Fitting a minibinder to a chemotaxis protein from Oenococcus

How do you hold on to a helical surface where greasy side chains lie right beside amides and charges? Covering the hydrocarbon is favorable, but every polar group covered along with it loses water and needs a new partner. That is the problem posed by our target, a chemotaxis protein from Oenococcus.

The target sequence is MKPVKPQQFALGLQDFLKKIDQINTKVSPSYSELKKFLDSDQLPDLSDSKFKNIAAEFMDANEQYQQAVDNLKGLSAPVHLIGLKMNLVAYFQDYVNATKDMTNSLNLDKKSVDLAKFSQSEKDQDDLMHKVNRNVNRILMSRGLQG

We start from this 73-residue minibinder: FGPSRLDIFILKLMHVNLREYIRKKKEAGEFDKDDVRARARKALDSLDPKSEDVREELQRSHDDFLKELDAVN

Here is the predicted structure of the unmutated complex.
């Protein structure tokens, strides 16, 4: 089997990180707006159409995150980095599942939010993104990517 | 859905690619520090940090790369 060049892997990882950053940038205002209304106990003051648009943005982010992790699974890695890539994939898939849990906390018919599930998904997303960041850093510090 | 520090890792990966670019240019006898500085600046400018903390960390990483570049012979 042909060895995978570290530069090829670094470019693929860069593309992945740029994509998930773009997804987060697009969805973060919707999350921040909803969070503001939830934290102030003002959800009734948020219009039905705005709540629906926020939910749509969450669903779009879920789909794009899933596509991003599926693409990462297909990225070839140098032999000594395969384990770190597999860990990254696993943690990011768990992160995607946590974002789906947040979306699933929203009830569009009632304009209501399962606050316990929403809050747990926030905690899970934070914990899992720390693990993702740690694994990316370990890949970056590996001898194979340091020239 | 909260803010992330991915810009930092993206820039560091861009620097990995720039180090390989330097290596190839040196092998070809075409190494030009000003060209690499311009590419590093472009990499930094391509990012849109959402917080002052991330912006400052990007700047430090960029400055560290330029210091490394100045030491290349």

Every structure and effect on binding here is a computed prediction, presumably a reasonable guess, and none has been measured. The binder lays its first helix along the target, while its opening loop tucks F1 into a pocket. Each variant is made from the running best, initially this design, and compared with it.

We begin with K42A, in the binder's second helix, where the lysine has no lasting contact with the target. The variant scores about level with the start. Alanine makes no contact either, so the interface probably sees little difference.

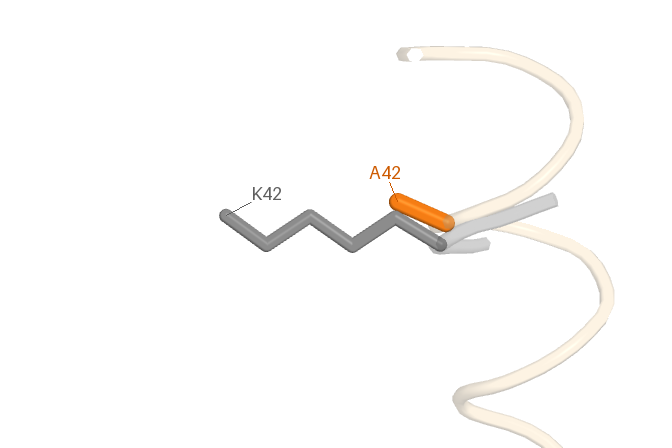
K42A, with no target residue near enough to draw; close-ups show the old side chain in gray, the new in orange and target residues in blue. Throughout, dashed lines are the polar contacts of just the one model drawn; the text follows the consensus of the predictions, so the two can differ.

Next is I10Y, in the first helix, where isoleucine rests against target L17 and K18. Binding is predicted to weaken sharply. No reliable bound arrangement emerges, perhaps because a long, rigid phenol cannot fit where a compact branched chain did.

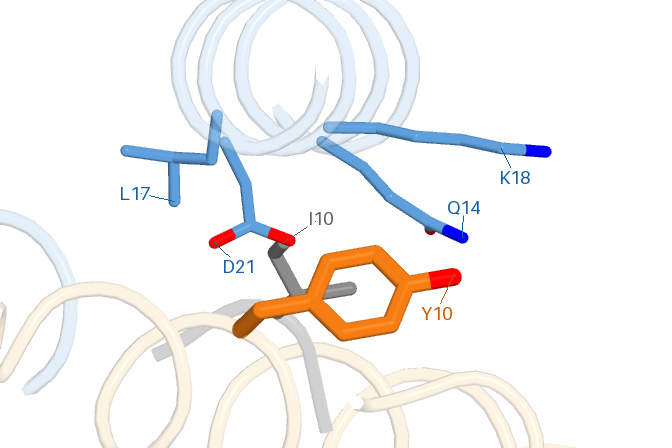
I10Y with target Q14, L17, K18 and D21.

K24L replaces a lysine farther along that helix, which just grazes target Q7. It scores below the running best. Leucine holds no contact with the target, and losing so faint a touch hardly explains the drop.

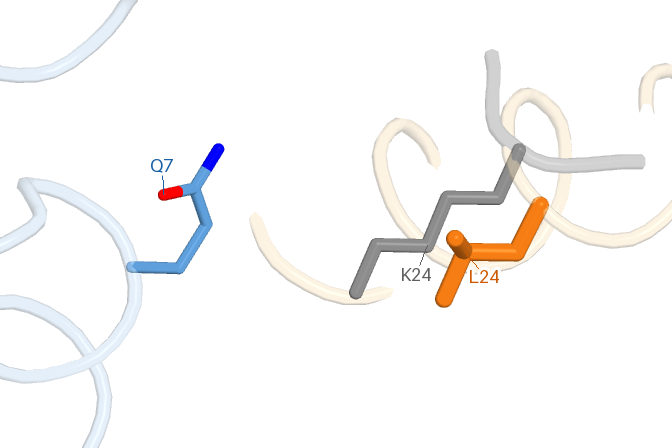
K24L with target Q7.

Now we pair L6E with F9Y, both in the first helix. The leucine lies against target I20 and D21, and the phenylalanine against N133, V136, N137 and L140. The prediction is essentially unchanged. Both new residues keep those neighbors, and binder S4 gains a hydrogen bond to D21. Glutamate brings a like charge close to D21, so gains and costs may cancel.

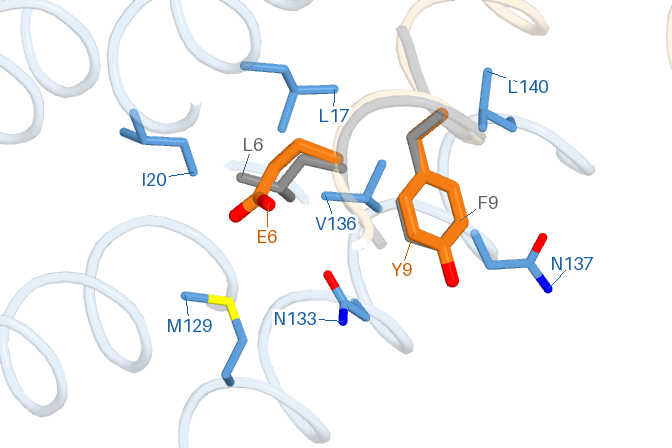
L6E and F9Y with target residues including I20, N133, V136, N137 and L140.

Another pair is F1Y with F9H, the latter again changing the ring beside target V136. Binder F1 sits among target V27, Y31, F58, A61, Y65, T99 and M102, with its backbone hydrogen-bonded to Q125. This variant scores far below the running best and has no dependable pose. Both rings become more polar in partly or largely greasy surroundings, but we cannot divide the blame.

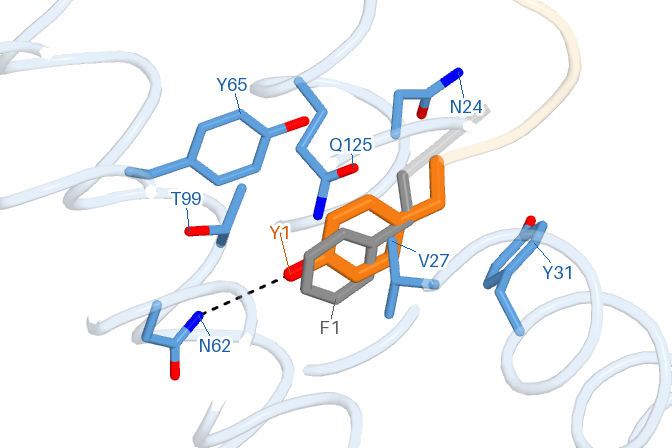
F1Y with target residues including V27, Y31, N62 and Y65.

K12W changes a first-helix lysine that leans on target L140. It is predicted to weaken binding. Tryptophan keeps L140 and reaches Q146, and binder M14 gains a backbone-mediated hydrogen bond with target Q14. The added contacts leave the loss unexplained.

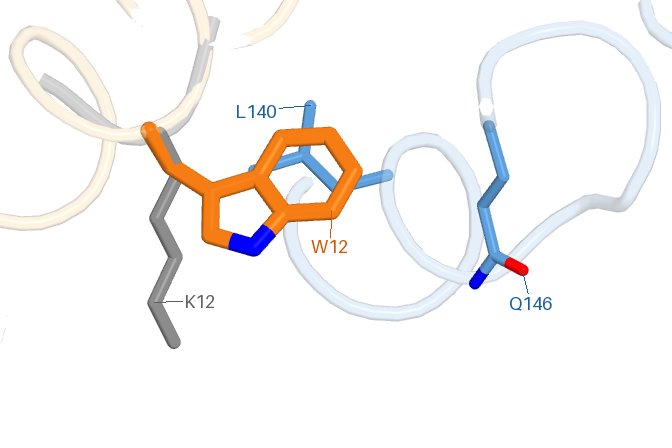
K12W with target L140 and Q146.

With L6M we return to the leucine beside target I20 and D21. The variant scores on a par with the running best. Methionine also reaches target L17, and binder V16 meets L145, yet one flexible greasy chain seems about as useful here as another.

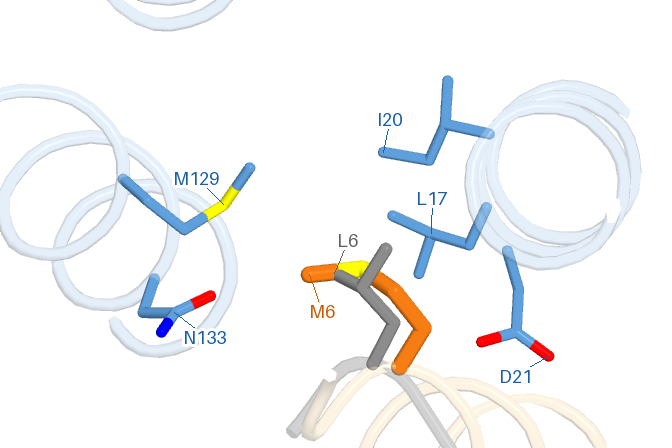
L6M with target residues including L17, I20 and D21.

What about F1E with L6R, placing charges at the pocket phenylalanine and the leucine on target I20? Together they score below the running best. The binder's placement becomes uncertain. Burying a carboxylate among aromatic rings should be costly, though the arginine may contribute too.

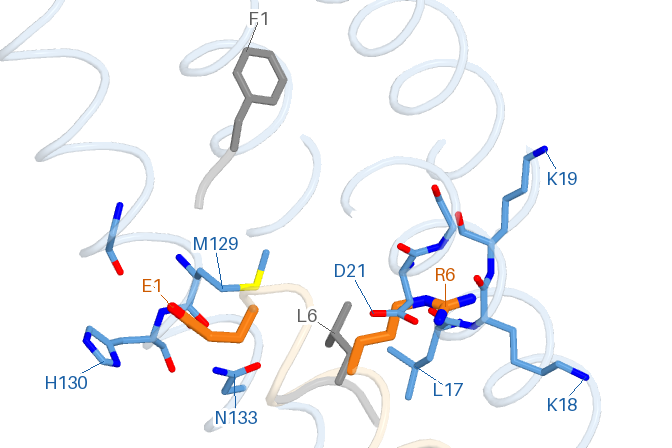
F1E and L6R, laid onto the earlier design's pose, with target residues including L17, D21 and M129.

N17Q lengthens a first-helix asparagine that touches target L11 and hydrogen-bonds to Q14. Predicted binding holds steady. Glutamine gives up those contacts and bonds to the backbone of target Q7, apparently an even trade. The starting design remains the running best.

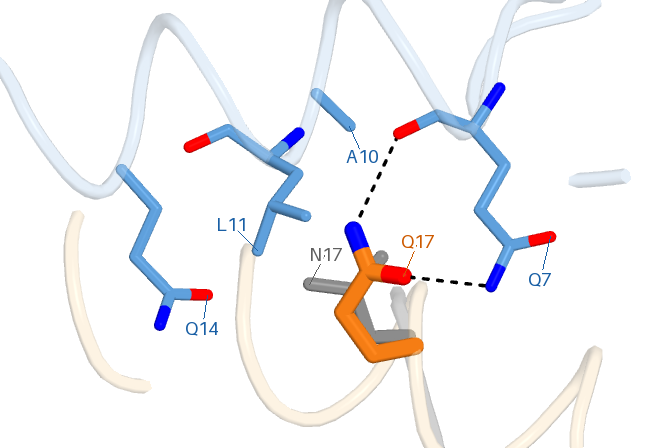
N17Q with target Q7, A10, L11 and Q14.

Now consider L13E. Binder L13, midway along the first helix, nestles against the target's A10, L13, Q14 and L140. The mutation is predicted to weaken binding greatly. No trustworthy pose remains, probably because a charge must shed water to enter this mostly nonpolar patch.

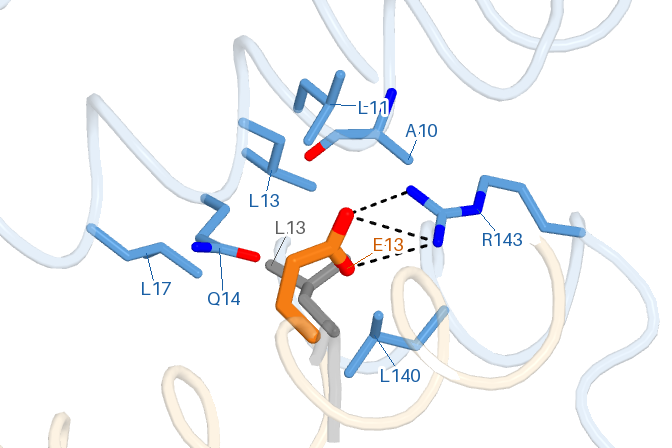
L13E with target residues including A10, L13, Q14 and L140.

L13K puts the opposite charge in place of that same nestled leucine. It scores far below the running best, again without a settled pose. Since both signs fare badly, the likely requirement is an uncharged, hydrophobic side chain.

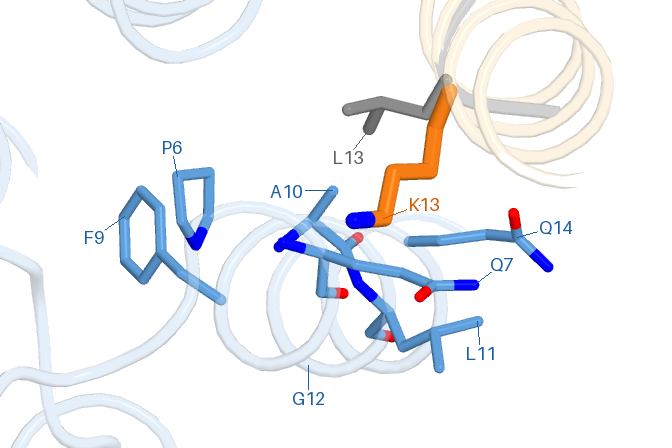
L13K, laid onto the earlier design's pose, with target residues including A10, L11 and Q14.

Here is L6R alone, replacing the leucine against target I20 and D21. Binding is predicted to weaken. Arginine keeps both neighbors, reaches target L17 and forms a salt bridge with D21, while binder V16 meets L145. Perhaps the ion pair cannot repay the cost of fitting and dehydrating so large a group. The pose survives, which suggests that F1E was involved in unsettling it earlier.

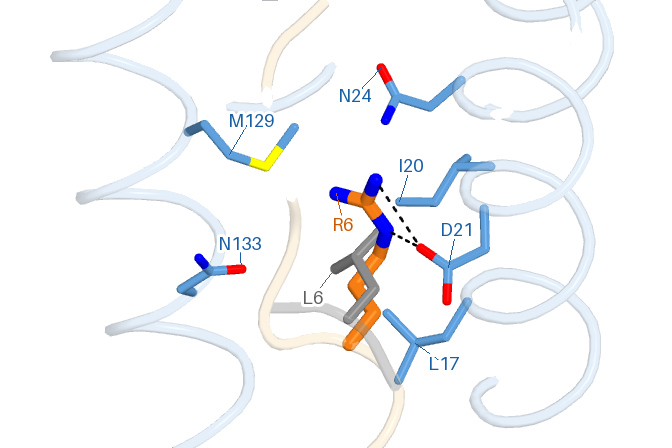
L6R with target residues including L17, I20 and D21.

We now combine M14E with N17Q. The first-helix methionine only brushes target Q14, and the asparagine contacts L11 and Q14. The pair scores above the starting design and becomes the running best. Binder E14 hydrogen-bonds to target Q14, binder I10 adds a backbone-mediated bond with that residue, and binder Q17 bonds to the backbone of target Q7. Because N17Q alone was neutral, the gain probably comes from glutamate accepting a hydrogen bond from the target amide, possibly with help from its partner mutation.

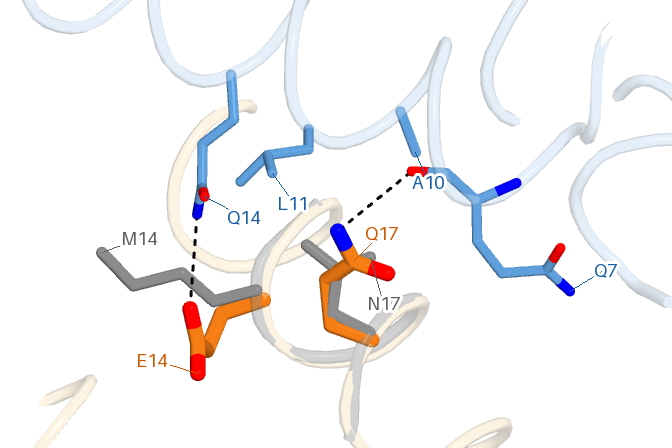
M14E and N17Q with target Q7, A10, L11 and Q14.

F9P removes the ring lying across target N133, V136, N137 and L140. This is predicted to strengthen binding, and we carry it forward. Proline touches just L17 and V136 on the target, while binder F1 gains a backbone hydrogen bond with N24. Proline usually disturbs helices, but near the start of one it can be accommodated, and its small ring may let the binder seat differently.

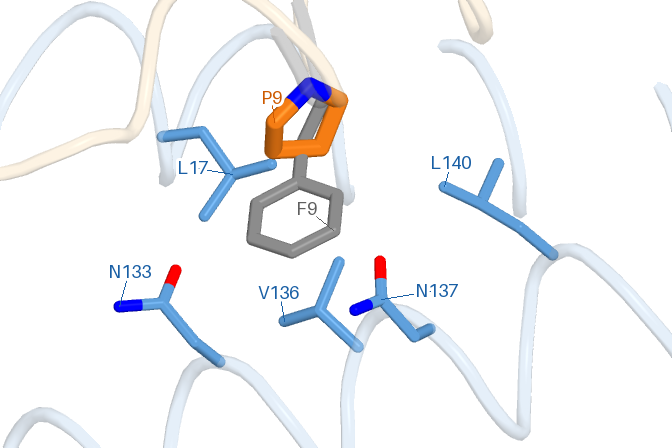
F9P with target L17, N133, V136, N137 and L140.

Then come G2K and E14M. The loop glycine hydrogen-bonds through its backbone to target N24, and the glutamate bonds to Q14. The variant scores about even with the running best, which we keep. Lysine retains the N24 bond, touches Y31 and forms a salt bridge with D126, while methionine has a backbone-mediated bond with Q14. Binder P3 and S4 gain contacts with S28 and N24, but the links from F1 to N24, P9 to V136 and I10 to Q14 disappear. These shifts may offset each other.

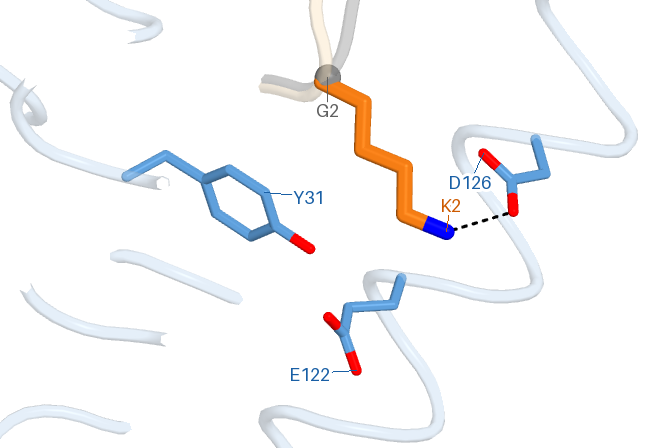
G2K with target Y31, E122 and D126.

D7Q changes a first-helix aspartate that sits close to the target's D21, another negative charge. It scores above the running best and takes its place. Glutamine scarcely touches D21, so the likely benefit is relief from repulsion.

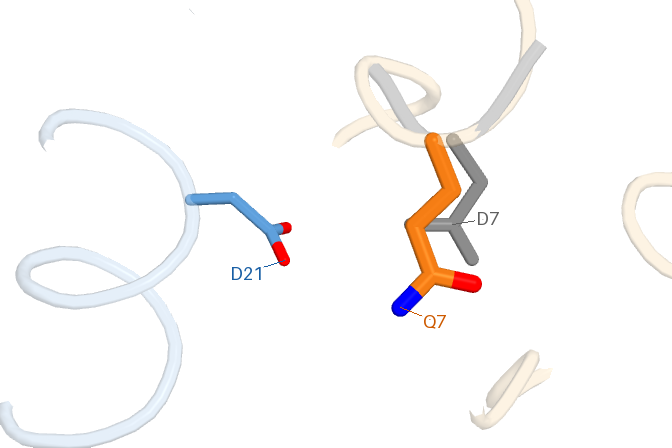
D7Q with target D21.

Now we take F1Y by itself. The phenylalanine fills its pocket, with backbone hydrogen bonds to target N24, S28 and Q125. There is no clear change in predicted binding, and phenylalanine stays. Tyrosine keeps most of the packing and bonds to N62 but loses A61 and N24, while binder S4 bonds to D21. The pocket seems to accept either ring. That casts suspicion on F9H in the earlier pair, although the surrounding design has since changed.

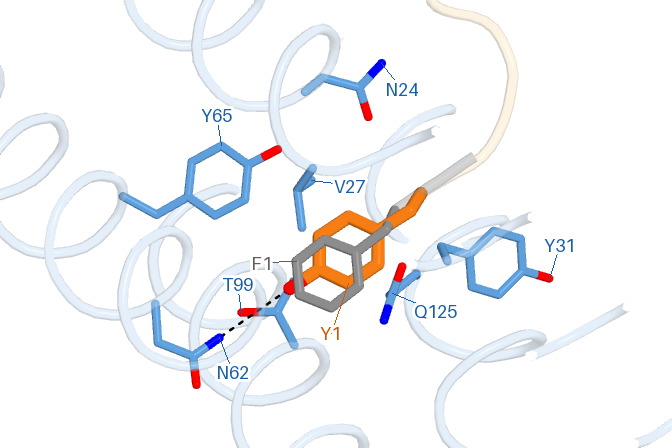
F1Y with target residues including V27, Y31, N62 and Y65.

L6P and E14L together replace the leucine on target I20 and the glutamate bonded to Q14. Predicted binding weakens steeply. No convincing pose is found. Proline could distort the start of the helix, and leucine's side chain cannot hydrogen-bond, so either or both could be responsible.

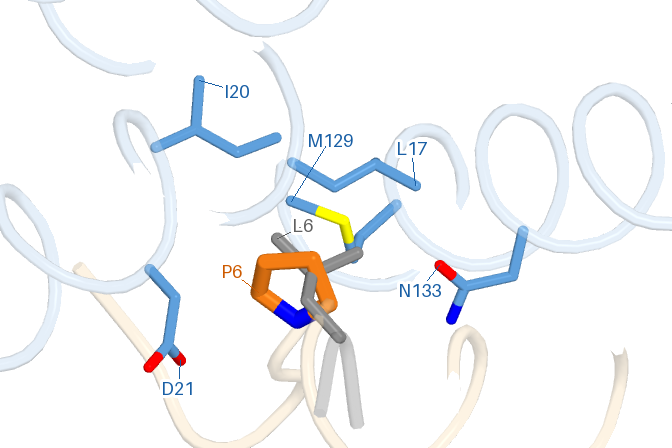
L6P with target residues including L17, I20 and D21.

E14A trims that same glutamate, the partner of target Q14, to a methyl group. It scores far below the running best. Alanine has no lasting target contact, binder P9 leaves target L17 and V136, and I10 loses its bond with Q14, though S4 now touches N24. Since methionine was workable here, reach may matter as well as hydrogen bonding in keeping the helix seated.

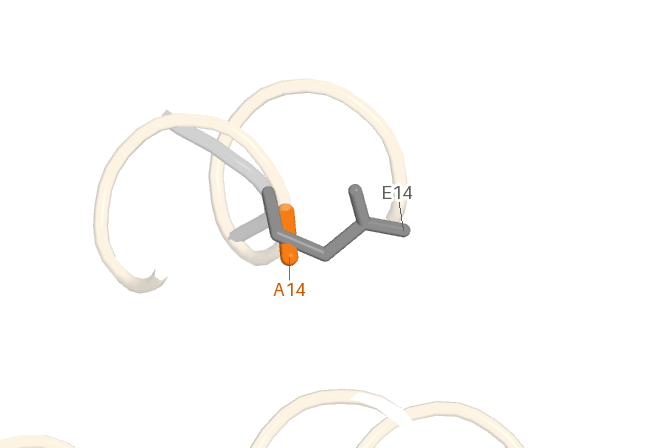
E14A, with the old binder laid onto the new pose and no target residue near enough to draw.

The best design overall carries D7Q, F9P, M14E and N17Q. It scores far above the start, and its interface is predicted with confidence.

Its sequence is FGPSRLQIPILKLEHVQLREYIRKKKEAGEFDKDDVRARARKALDSLDPKSEDVREELQRSHDDFLKELDAVN

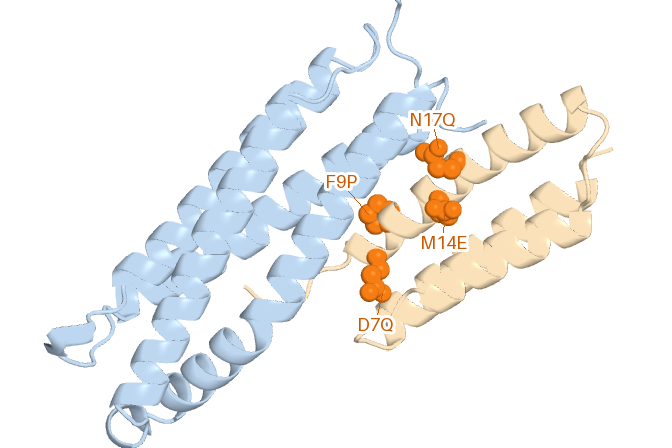
The final complex, with the target pale blue, the binder pale orange and side chains that differ from the start as orange spheres.

So what does this target want? The predictions favor an aromatic ring at binder position 1, phenylalanine or tyrosine, in the pocket lined by target Y31, F58 and Y65, with the loop backbone bonding to N24, S28 and Q125. Along the helix they favor leucine or methionine at 6 against target I20, proline at 9 against L17 and V136, isoleucine at 10 against L17 and K18, and leucine at 13 between A10 and L140. On the polar side, they favor neutral glutamine at binder position 7 near target D21, and a long side chain at 14, preferably glutamate, reaching target Q14. Either amide serves at binder position 17.

The predictions argue against either charge at binder position 13, tyrosine at 10, tryptophan at 12, arginine at 6, alanine at 14 and leucine at 24. Glutamate at 1, histidine at 9, proline at 6 and leucine at 14 are suspect, though seen only in pairs. Extra contacts alone often bring no predicted gain here, and what seems to count is matching each side chain's size and charge to its neighbors.